# Side-chain substitutions at a nanobody interface with a bacterial RHS protein

The surface covered by the nanobody studied here is largely helical, with aromatic side chains set among acidic ones and loops alongside. It belongs to a bacterial RHS repeat-associated core domain-containing protein, of which the sequence shown may be a single domain. All structures and binding effects are computed rather than measured, and may be mistaken.

Target sequence: MGGINPFGYVSNPAKYIDPLGLCDTVTVFRVQGGVPPNASRLRITVDDFGNPHIQPGTLNVSIGDISHAEYFRSLRGGDAEIVSFDIPKWMADFIDESSIPQKFYNSNPLNQGGLAPKIVDITTPGKSYELPSIWGQWLEEVAIPGTGTIN

Starting nanobody sequence: DVQLVESGGGSVQAGGSLRLSCAASGRTSSYYLMAWFRQAPGKEREFVVAILTYSSWTSYADSVKGRFTISVDNAKDTVYLQMNSLKPEDTAVYYCAAGKALFLAPDKFKYWGLGTQVTVSS

Backbone model:
């Protein structure tokens, strides 16, 4: 799904860009690549127009804070990278409001049949989520065009 | 505060169609998910359909899948429920609800309309 709507990106209508009265954005970060055994798949690519493309499957990301991704990049070595792109703040809030702790996830009555994001409860720096695949699709759908970068 | 106002309910014969509307007003920044629930006499309120207002995502109850279609007009802050091939079992008060998280249980939705009656006769 490269197109965001049949007539172009939805950002043109004021409602879609700032539907909640906010022009705020938040950055999504993912560390990927690196040297085995600590490598991870290149799940997010950035095209020539700066738009992210996200492969299906469970997706680990940090939202709003690069420190978790920087920590794991430092551990992976080699060609590890941090891919990033911006999303509307409402999507970040929606993820946070929907998320539940990773610990005891399967027995949590709020897991919504596996659709709830997992907040990773770890001692590493930063805050991260493990997202069921549908959330990756939603992130790609709402990503702000041209904001994708690879560092 | 968010106010939700349903309209479009009424009586129809089985096999007919109705279109419900839910107009939102107030602080519309307070929700991201809109849903329809329904409650037949003597039964608990049950989920019908939800839409994530700024994406293509929808979720339908199995009992209405293929017959009901939800859509949104974000310029009007209005959600629509097109109900086709109606059955007597669809008779209920239909409620519009809005929430901030991906939870489809009634107790997780903060804002509710007063409901609109749909009656489907044999």
């Amino acid at each position: 799904m490269g197109g965001i709507n049949p007539f172009g990106y939805v950002s043109n209508p004021a409602k879609y860009i700032d539907p909640l009265g906010l022009c705020d954005t938040v950055t999504v970060f993912r560390v990927q690549g690196g040297v085995p055994p600590n490598a991870s798949r290149l799940r997010i690519t950035v095209d020539d127009f700066g738009n992210p493309h996200i492969q299906p499957g469970t997706l680990n990301v940090s939202i709003g804070d690069i420190s978790h991704a920087e920590y794991f990049r430092s551990l992976r070595g080699g060609d590890a990278e941090i891919v990033s792109f911006d999303i509307p703040k409402w999507m970040a809030d929606f993820i946070d409001e929907s998320s539940i702790p990773q610990k005891f996830y399967n027995s949590n009555p709020l897991n919504q049949g596996g659709l709830a994001p997992k907040i990773v409860d770890i001692t590493t720096p930063g805050k991260s989520y493990e997202l069921p695949s549908i959330w990756g699709q939603w992130l790609e759908e709402v990503a702000i065009p041209g904001t994708g970068t690879i560092n | 505060d968010v106010q939700l106002v349903e309209s479009g309910g009424g009586s129809v014969q089985a096999g007919g169609s109705l279109r419900l509307s839910c107009a939102a007003s107030g602080r519309t920044s307070s929700y991201y998910l809109m849903a329809w629930f329904r409650q037949a006499p003597g039964k608990e309120r049950e989920f019908v359909v939800a839409i994530l207002t700024y994406s293509s995502w929808t979720s339908y109850a199995d009992s209405v899948k293929g017959r009901f279609t939800i859509s949104v007009d974000n310029a009007k802050d209005t959600v629509y429920l097109q109900m086709n091939s109606l059955k007597p079992e669809d008779t209920a008060v239909y409620y519009c609800a809005a929430g901030k998280a991906l939870f489809l249980a009634p107790d997780k939705f903060k804002y509710w309309g007063l409901g609109t009656q749909v009656t489907v006769s044999s």

Numbering is sequential along each chain and follows no antibody scheme. In the starting model, CDR1 rests against target W90, D93 and F94, CDR2 covers the region around target W138, and CDR3 reaches from target F94 and E97 to the loop bearing Q112. All substitutions are made in the binder. Each design is compared with the parent sequence, meaning the best one obtained up to that point.

## CDR2 and CDR3 along the target helices

In the W57V/K100L variant, predicted recognition of the target is far poorer than in the parent sequence. Binder W57, in CDR2, lies against target I134 and W138, while K100, in CDR3, only grazes target F94 and E97. The variant has no reliable modelled pose. Loss of the broad indole surface is a plausible cause, but this design cannot separate the two substitutions, and neither is kept.

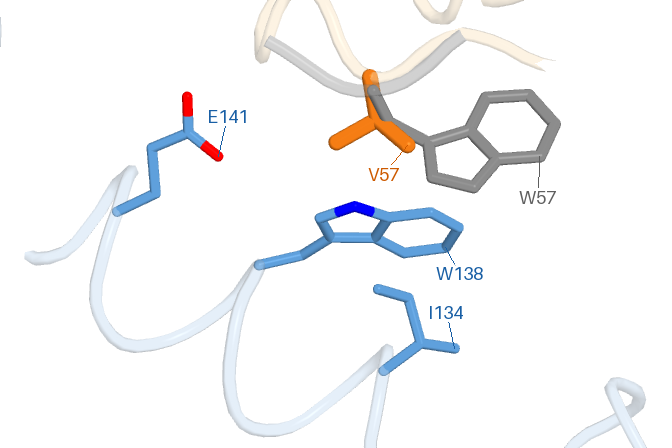
W57V is laid onto the earlier pose near target I134, W138 and E141, with the old side chain gray, the new one orange and target residues blue. In every panel, a dashed line is a polar contact in that particular model; the discussion ignores those that don't recur across predictions.

K100S probably leaves the binder holding the target more tightly, according to the prediction. Like lysine, serine makes only marginal contact with target F94 and E97. The pose shifts, and binder Y32 loses its contact with target D93. These contacts do not explain the gain. K100S enters the parent sequence.

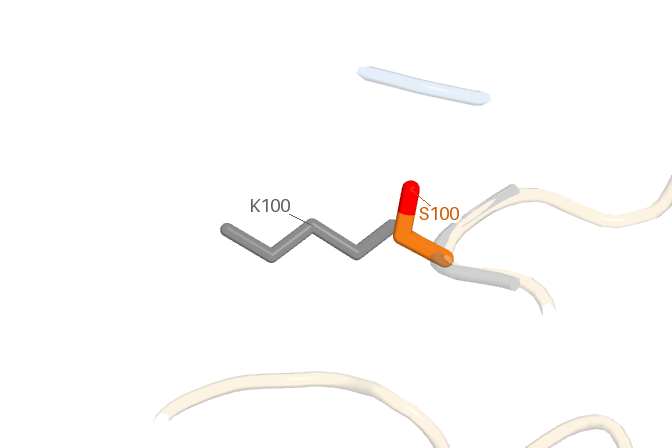
The K100S site is shown, with no target residue close enough to be drawn.

The A101L mutant is classified as strongly affinity-reducing in the model. Binder A101, in CDR3, sets its methyl group against target E97, whereas the leucine variant cannot be placed with confidence. The inference is that this site has little room for a branched hydrophobic side chain. Alanine stays.

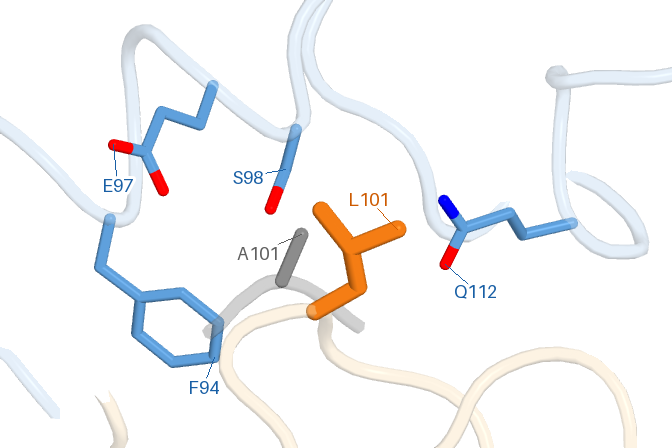
A101L is shown with target F94, E97, S98 and Q112.

In the L104F variant, computed recognition is about equal to that of the parent sequence. Leucine at this CDR3 position has only slight contact with target Q112; with phenylalanine, the pose shifts and the backbone forms a hydrogen bond to that residue. Such a bond needs no particular side chain, which may be why the ring brings no clear advantage. Leucine is retained.

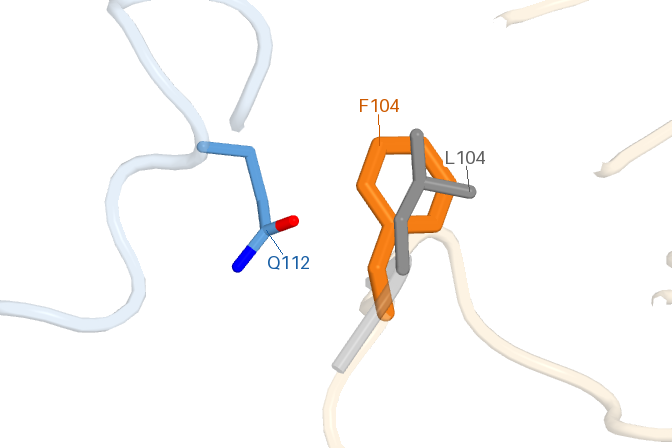
L104F is shown beside target Q112.

## The face around target W90, F94 and W138

L52R is expected to leave the binder binding much less tightly. Binder L52, in CDR2, nestles against target F94 and W138, and with arginine no dependable pose emerges. A long, charged side chain is presumably costly to bury against these two aromatic rings. The substitution is discarded.

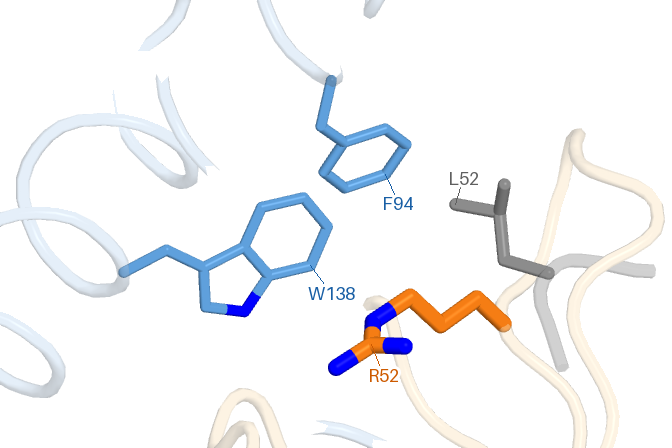
L52R is shown with target F94 and W138.

The prediction classes S100D as strongly affinity-reducing. Binder S100 lies just within reach of target F94 and E97, and the aspartate variant yields no trustworthy complex. Repulsion between the new carboxylate and that of target E97 is a reasonable explanation. Serine remains in the parent sequence.

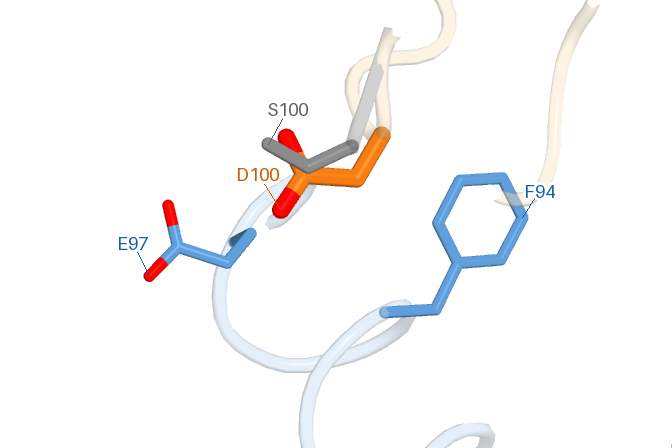
S100D is laid onto the earlier pose near target F94 and E97.

With W57V alone, predicted recognition is far poorer than in the parent sequence. The tryptophan contacts target I134 and W138, and its replacement again leaves the pose unresolved. Valine probably cannot span the surface that the indole covers. This substitution could by itself account for the W57V/K100L result, so the effect of K100L remains unknown. W57 is kept.

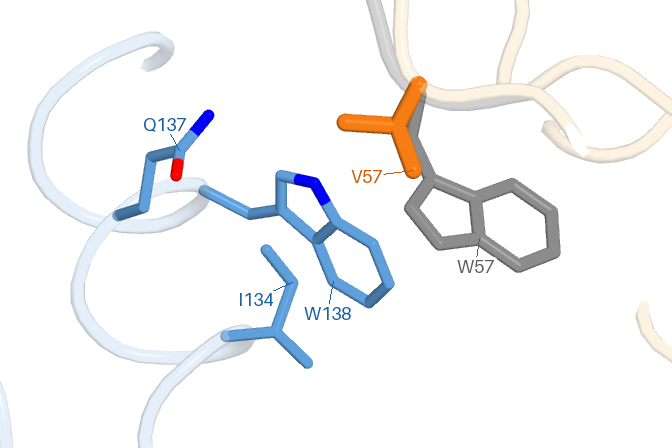
W57V is laid onto the earlier pose near target I134, Q137 and W138.

Y32D probably leaves the binder with a much weaker computed hold on the target. Binder Y32, in CDR1, lies against target W90, and no convincing pose is found for aspartate. A short, charged side chain seems a poor substitute for a ring that can cover part of a tryptophan. Tyrosine stays.

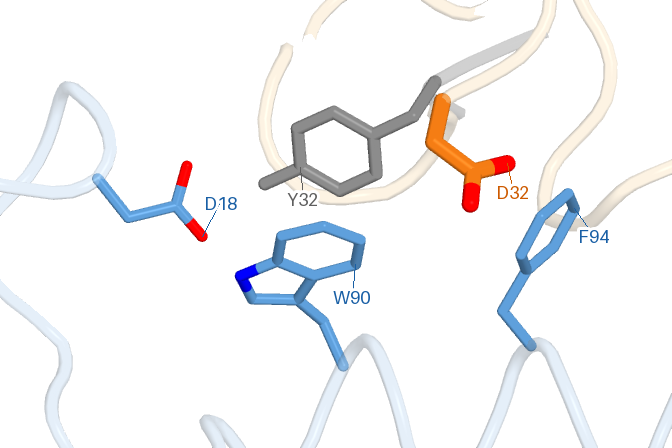
Y32D is laid onto the earlier pose near target D18, W90 and F94.

L102Y falls into the affinity-reducing class in the prediction. Binder L102, in CDR3, sits among target F94, W135 and W138, with a backbone hydrogen bond to target S98. Tyrosine preserves these contacts and adds target L115; the pose shifts, and binder S55 and the S56 backbone gain hydrogen bonds to target E141. The added contacts do not explain the decline, although the larger, more polar ring may fit this hydrophobic site less well. Leucine is retained.

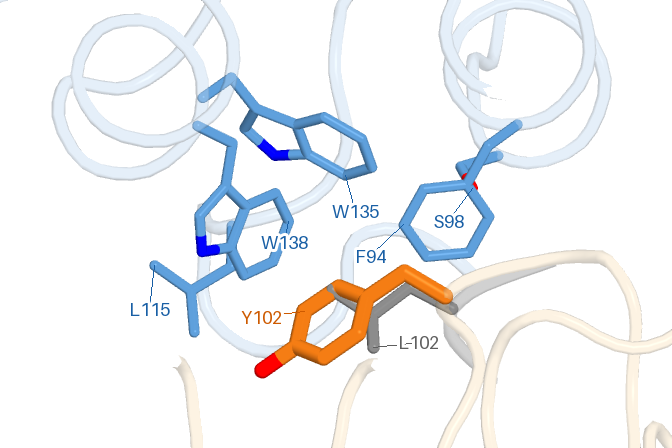
L102Y is shown with target F94, S98, L115, W135 and W138.

## The CDR2 turn and the CDR3 tip

In the S55V/S56P variant, modelled recognition is improved over the parent sequence. In CDR2, binder S55 only brushes target W138 and E141, and S56 has no persistent contact. In the shifted pose, V55 rests on target W138, while P56 lies against target E141 and accepts a backbone hydrogen bond from W138. Valine offers more nonpolar surface and proline may stiffen the turn, but their contributions cannot be separated. Both are carried forward.

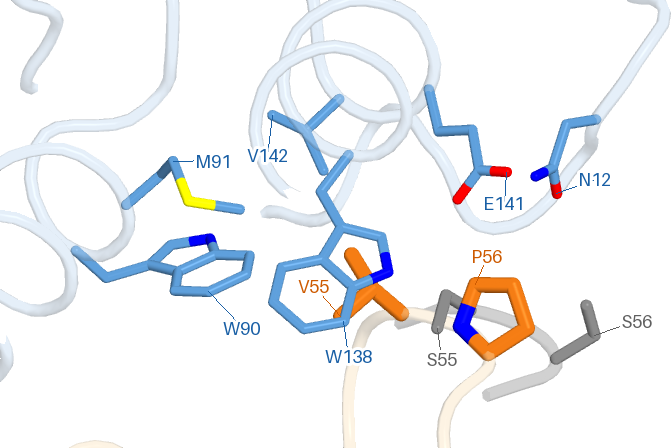
S55V/S56P is shown with target residues including W90, M91, W138, E141 and V142.

L102G is predicted to leave the binder binding far less tightly. In the current parent sequence, L102 touches target F94, L115, W135 and W138 and maintains its backbone bond to target S98. The glycine variant has no credible pose. Removing the side chain probably empties the hydrophobic site and loosens the loop, and the substitution is dropped.

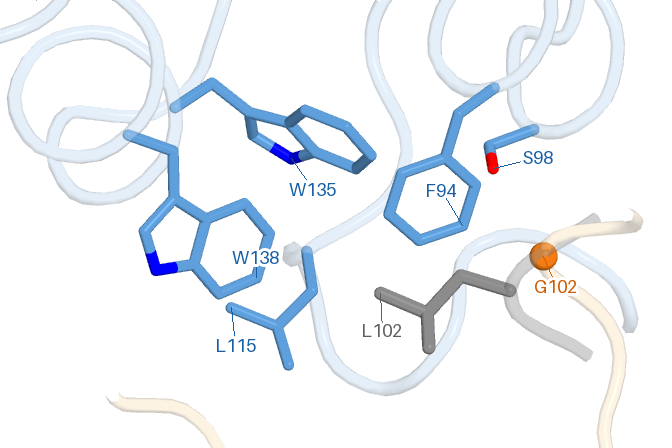
L102G is shown with target F94, S98, L115, W135 and W138.

The F103I mutant is classified as affinity-enhancing in the computation. Binder F103, in CDR3, contacts target S98, L110 and Q112, of which isoleucine keeps only Q112. The pose shifts, however, and binder K108 comes to rest on target L110. The smaller side chain may allow CDR3 to settle more favorably, although the contacts alone do not establish this. F103I joins the parent sequence.

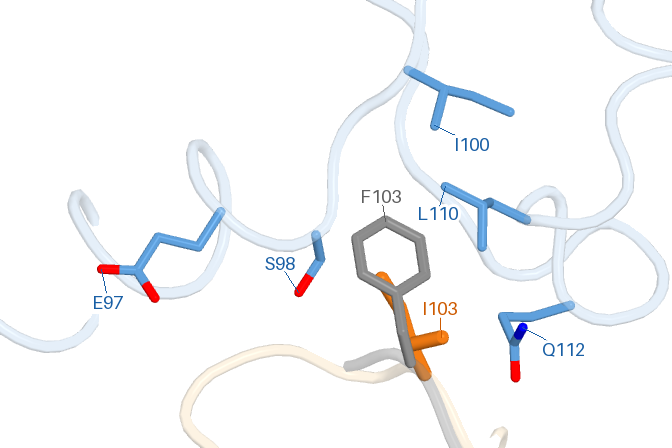
F103I is shown with target E97, S98, I100, L110 and Q112.

When L102Y is made in this updated background, predicted recognition is far poorer than in the parent sequence. Tyrosine retains the leucine's contacts with target F94, L115, W135 and W138 and the backbone bond to S98, and also reaches target Q112 as the pose shifts. Again, touching more of the target brings no benefit. Together with the glycine result, this suggests a site suited to the size and shape of leucine, which is kept.

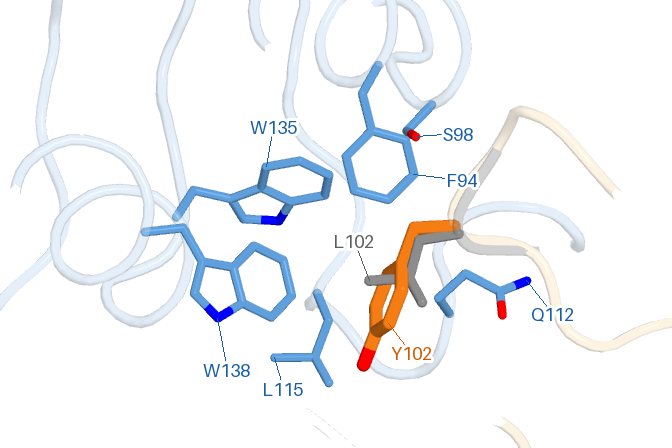
L102Y is shown with target F94, S98, Q112, L115, W135 and W138.

## Side chains facing target W90, F94 and E97

L52V probably leaves the binder binding about as tightly, as modelled. Leucine contacts target F94 and W138, whereas the shorter valine, in a shifted pose, reaches only F94. Set beside L52R, this suggests that nonpolar character matters more here than exact length. With no clear gain, L52 stays.

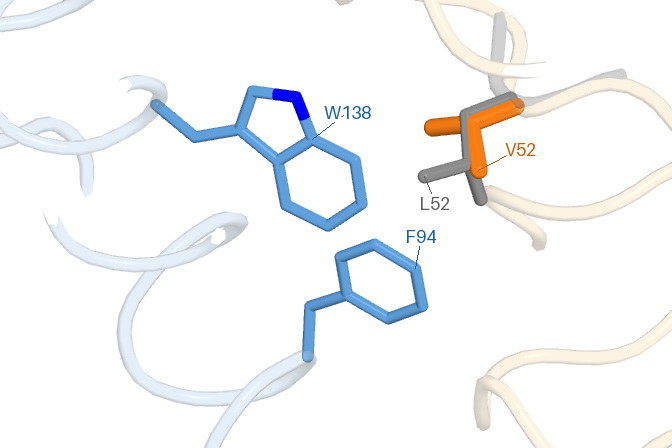
L52V is shown with target F94 and W138.

The prediction places Y54R in the affinity-enhancing class. At this CDR2 position, tyrosine and arginine both lie against target W90, though the pose shifts. A guanidinium group can interact favorably with an indole ring, but the unchanged contact partner leaves the cause of the gain uncertain. Y54R is carried forward.

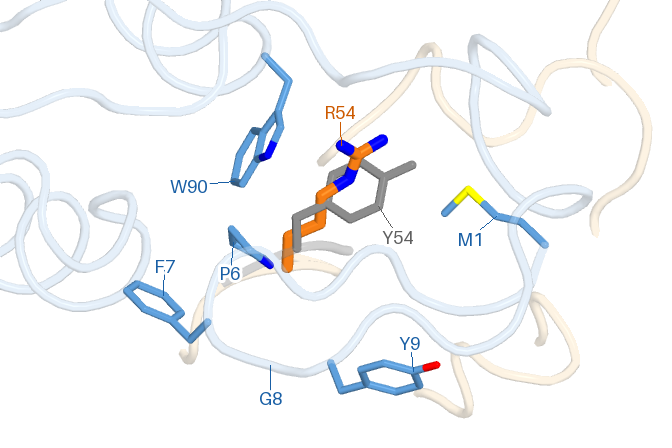
Y54R is shown with target W90 and the N-terminal residues M1, P6, F7, G8 and Y9.

In the S100R variant, computed recognition is about equal to that of the parent sequence. Binder S100 by now forms a hydrogen bond to target E97; arginine instead lies along that residue and makes a salt bridge with it. The ion pair may be offset by the cost of desolvating and ordering a long side chain, which would also fit the earlier advantage of serine over lysine. Serine is retained.

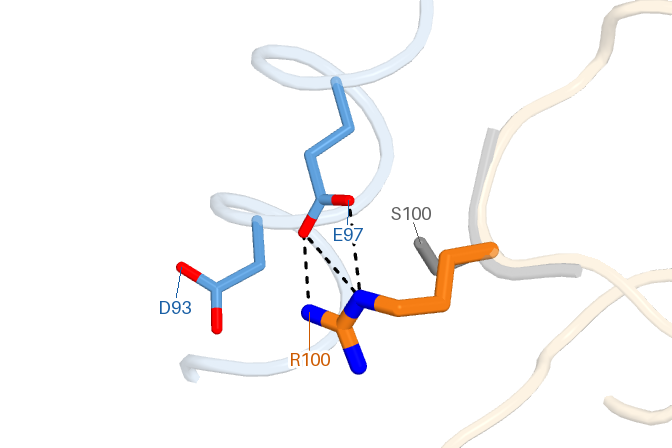
S100R is shown with target D93 and E97.

## The interface as a whole

The best design carries Y54R, S55V, S56P, K100S and F103I. It is predicted to bind far better than the starting nanobody, and its interface is modelled with confidence.

Final nanobody sequence: DVQLVESGGGSVQAGGSLRLSCAASGRTSSYYLMAWFRQAPGKEREFVVAILTRVPWTSYADSVKGRFTISVDNAKDTVYLQMNSLKPEDTAVYYCAAGSALILAPDKFKYWGLGTQVTVSS

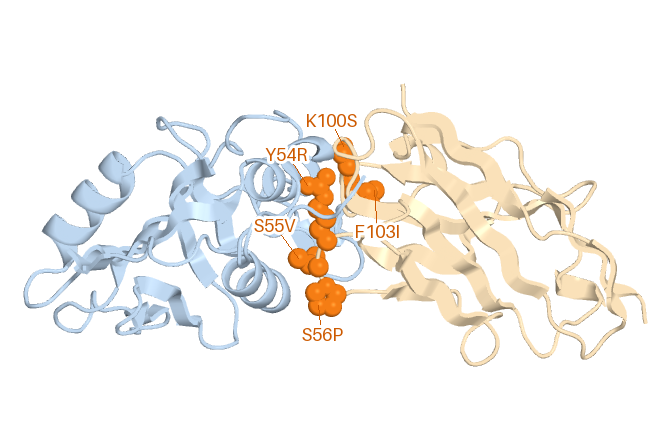
The whole final complex is shown, with the target pale blue, the binder pale orange and the side chains that differ from the start as orange spheres.

The predictions favor a binder that covers the target's aromatic face with well-fitted, mostly nonpolar side chains. Binder L102 appears central, lying among target F94, W135 and W138 while its backbone bonds to target S98. The rings of binder Y32, against target W90 and F94, and W57, now against target L115 and W138, are also preferred. Binder position 52 accepts leucine or valine.

Around this core, the models favor arginine at binder position 54, beside target W90, and the V55/P56 pair near target W138 and E141. Facing target E97, they prefer alanine at binder position 101 and serine or arginine at 100. Near target Q112, isoleucine is favored over phenylalanine at binder position 103, while 104 takes leucine or phenylalanine.

The changes to avoid, on these predictions, are charge at the aromatic contacts made by binder positions 32 and 52, an acid at 100, added bulk at 101, a small replacement for W57, and either glycine or tyrosine at 102. Additional contacts alone do not signal a better design against this surface.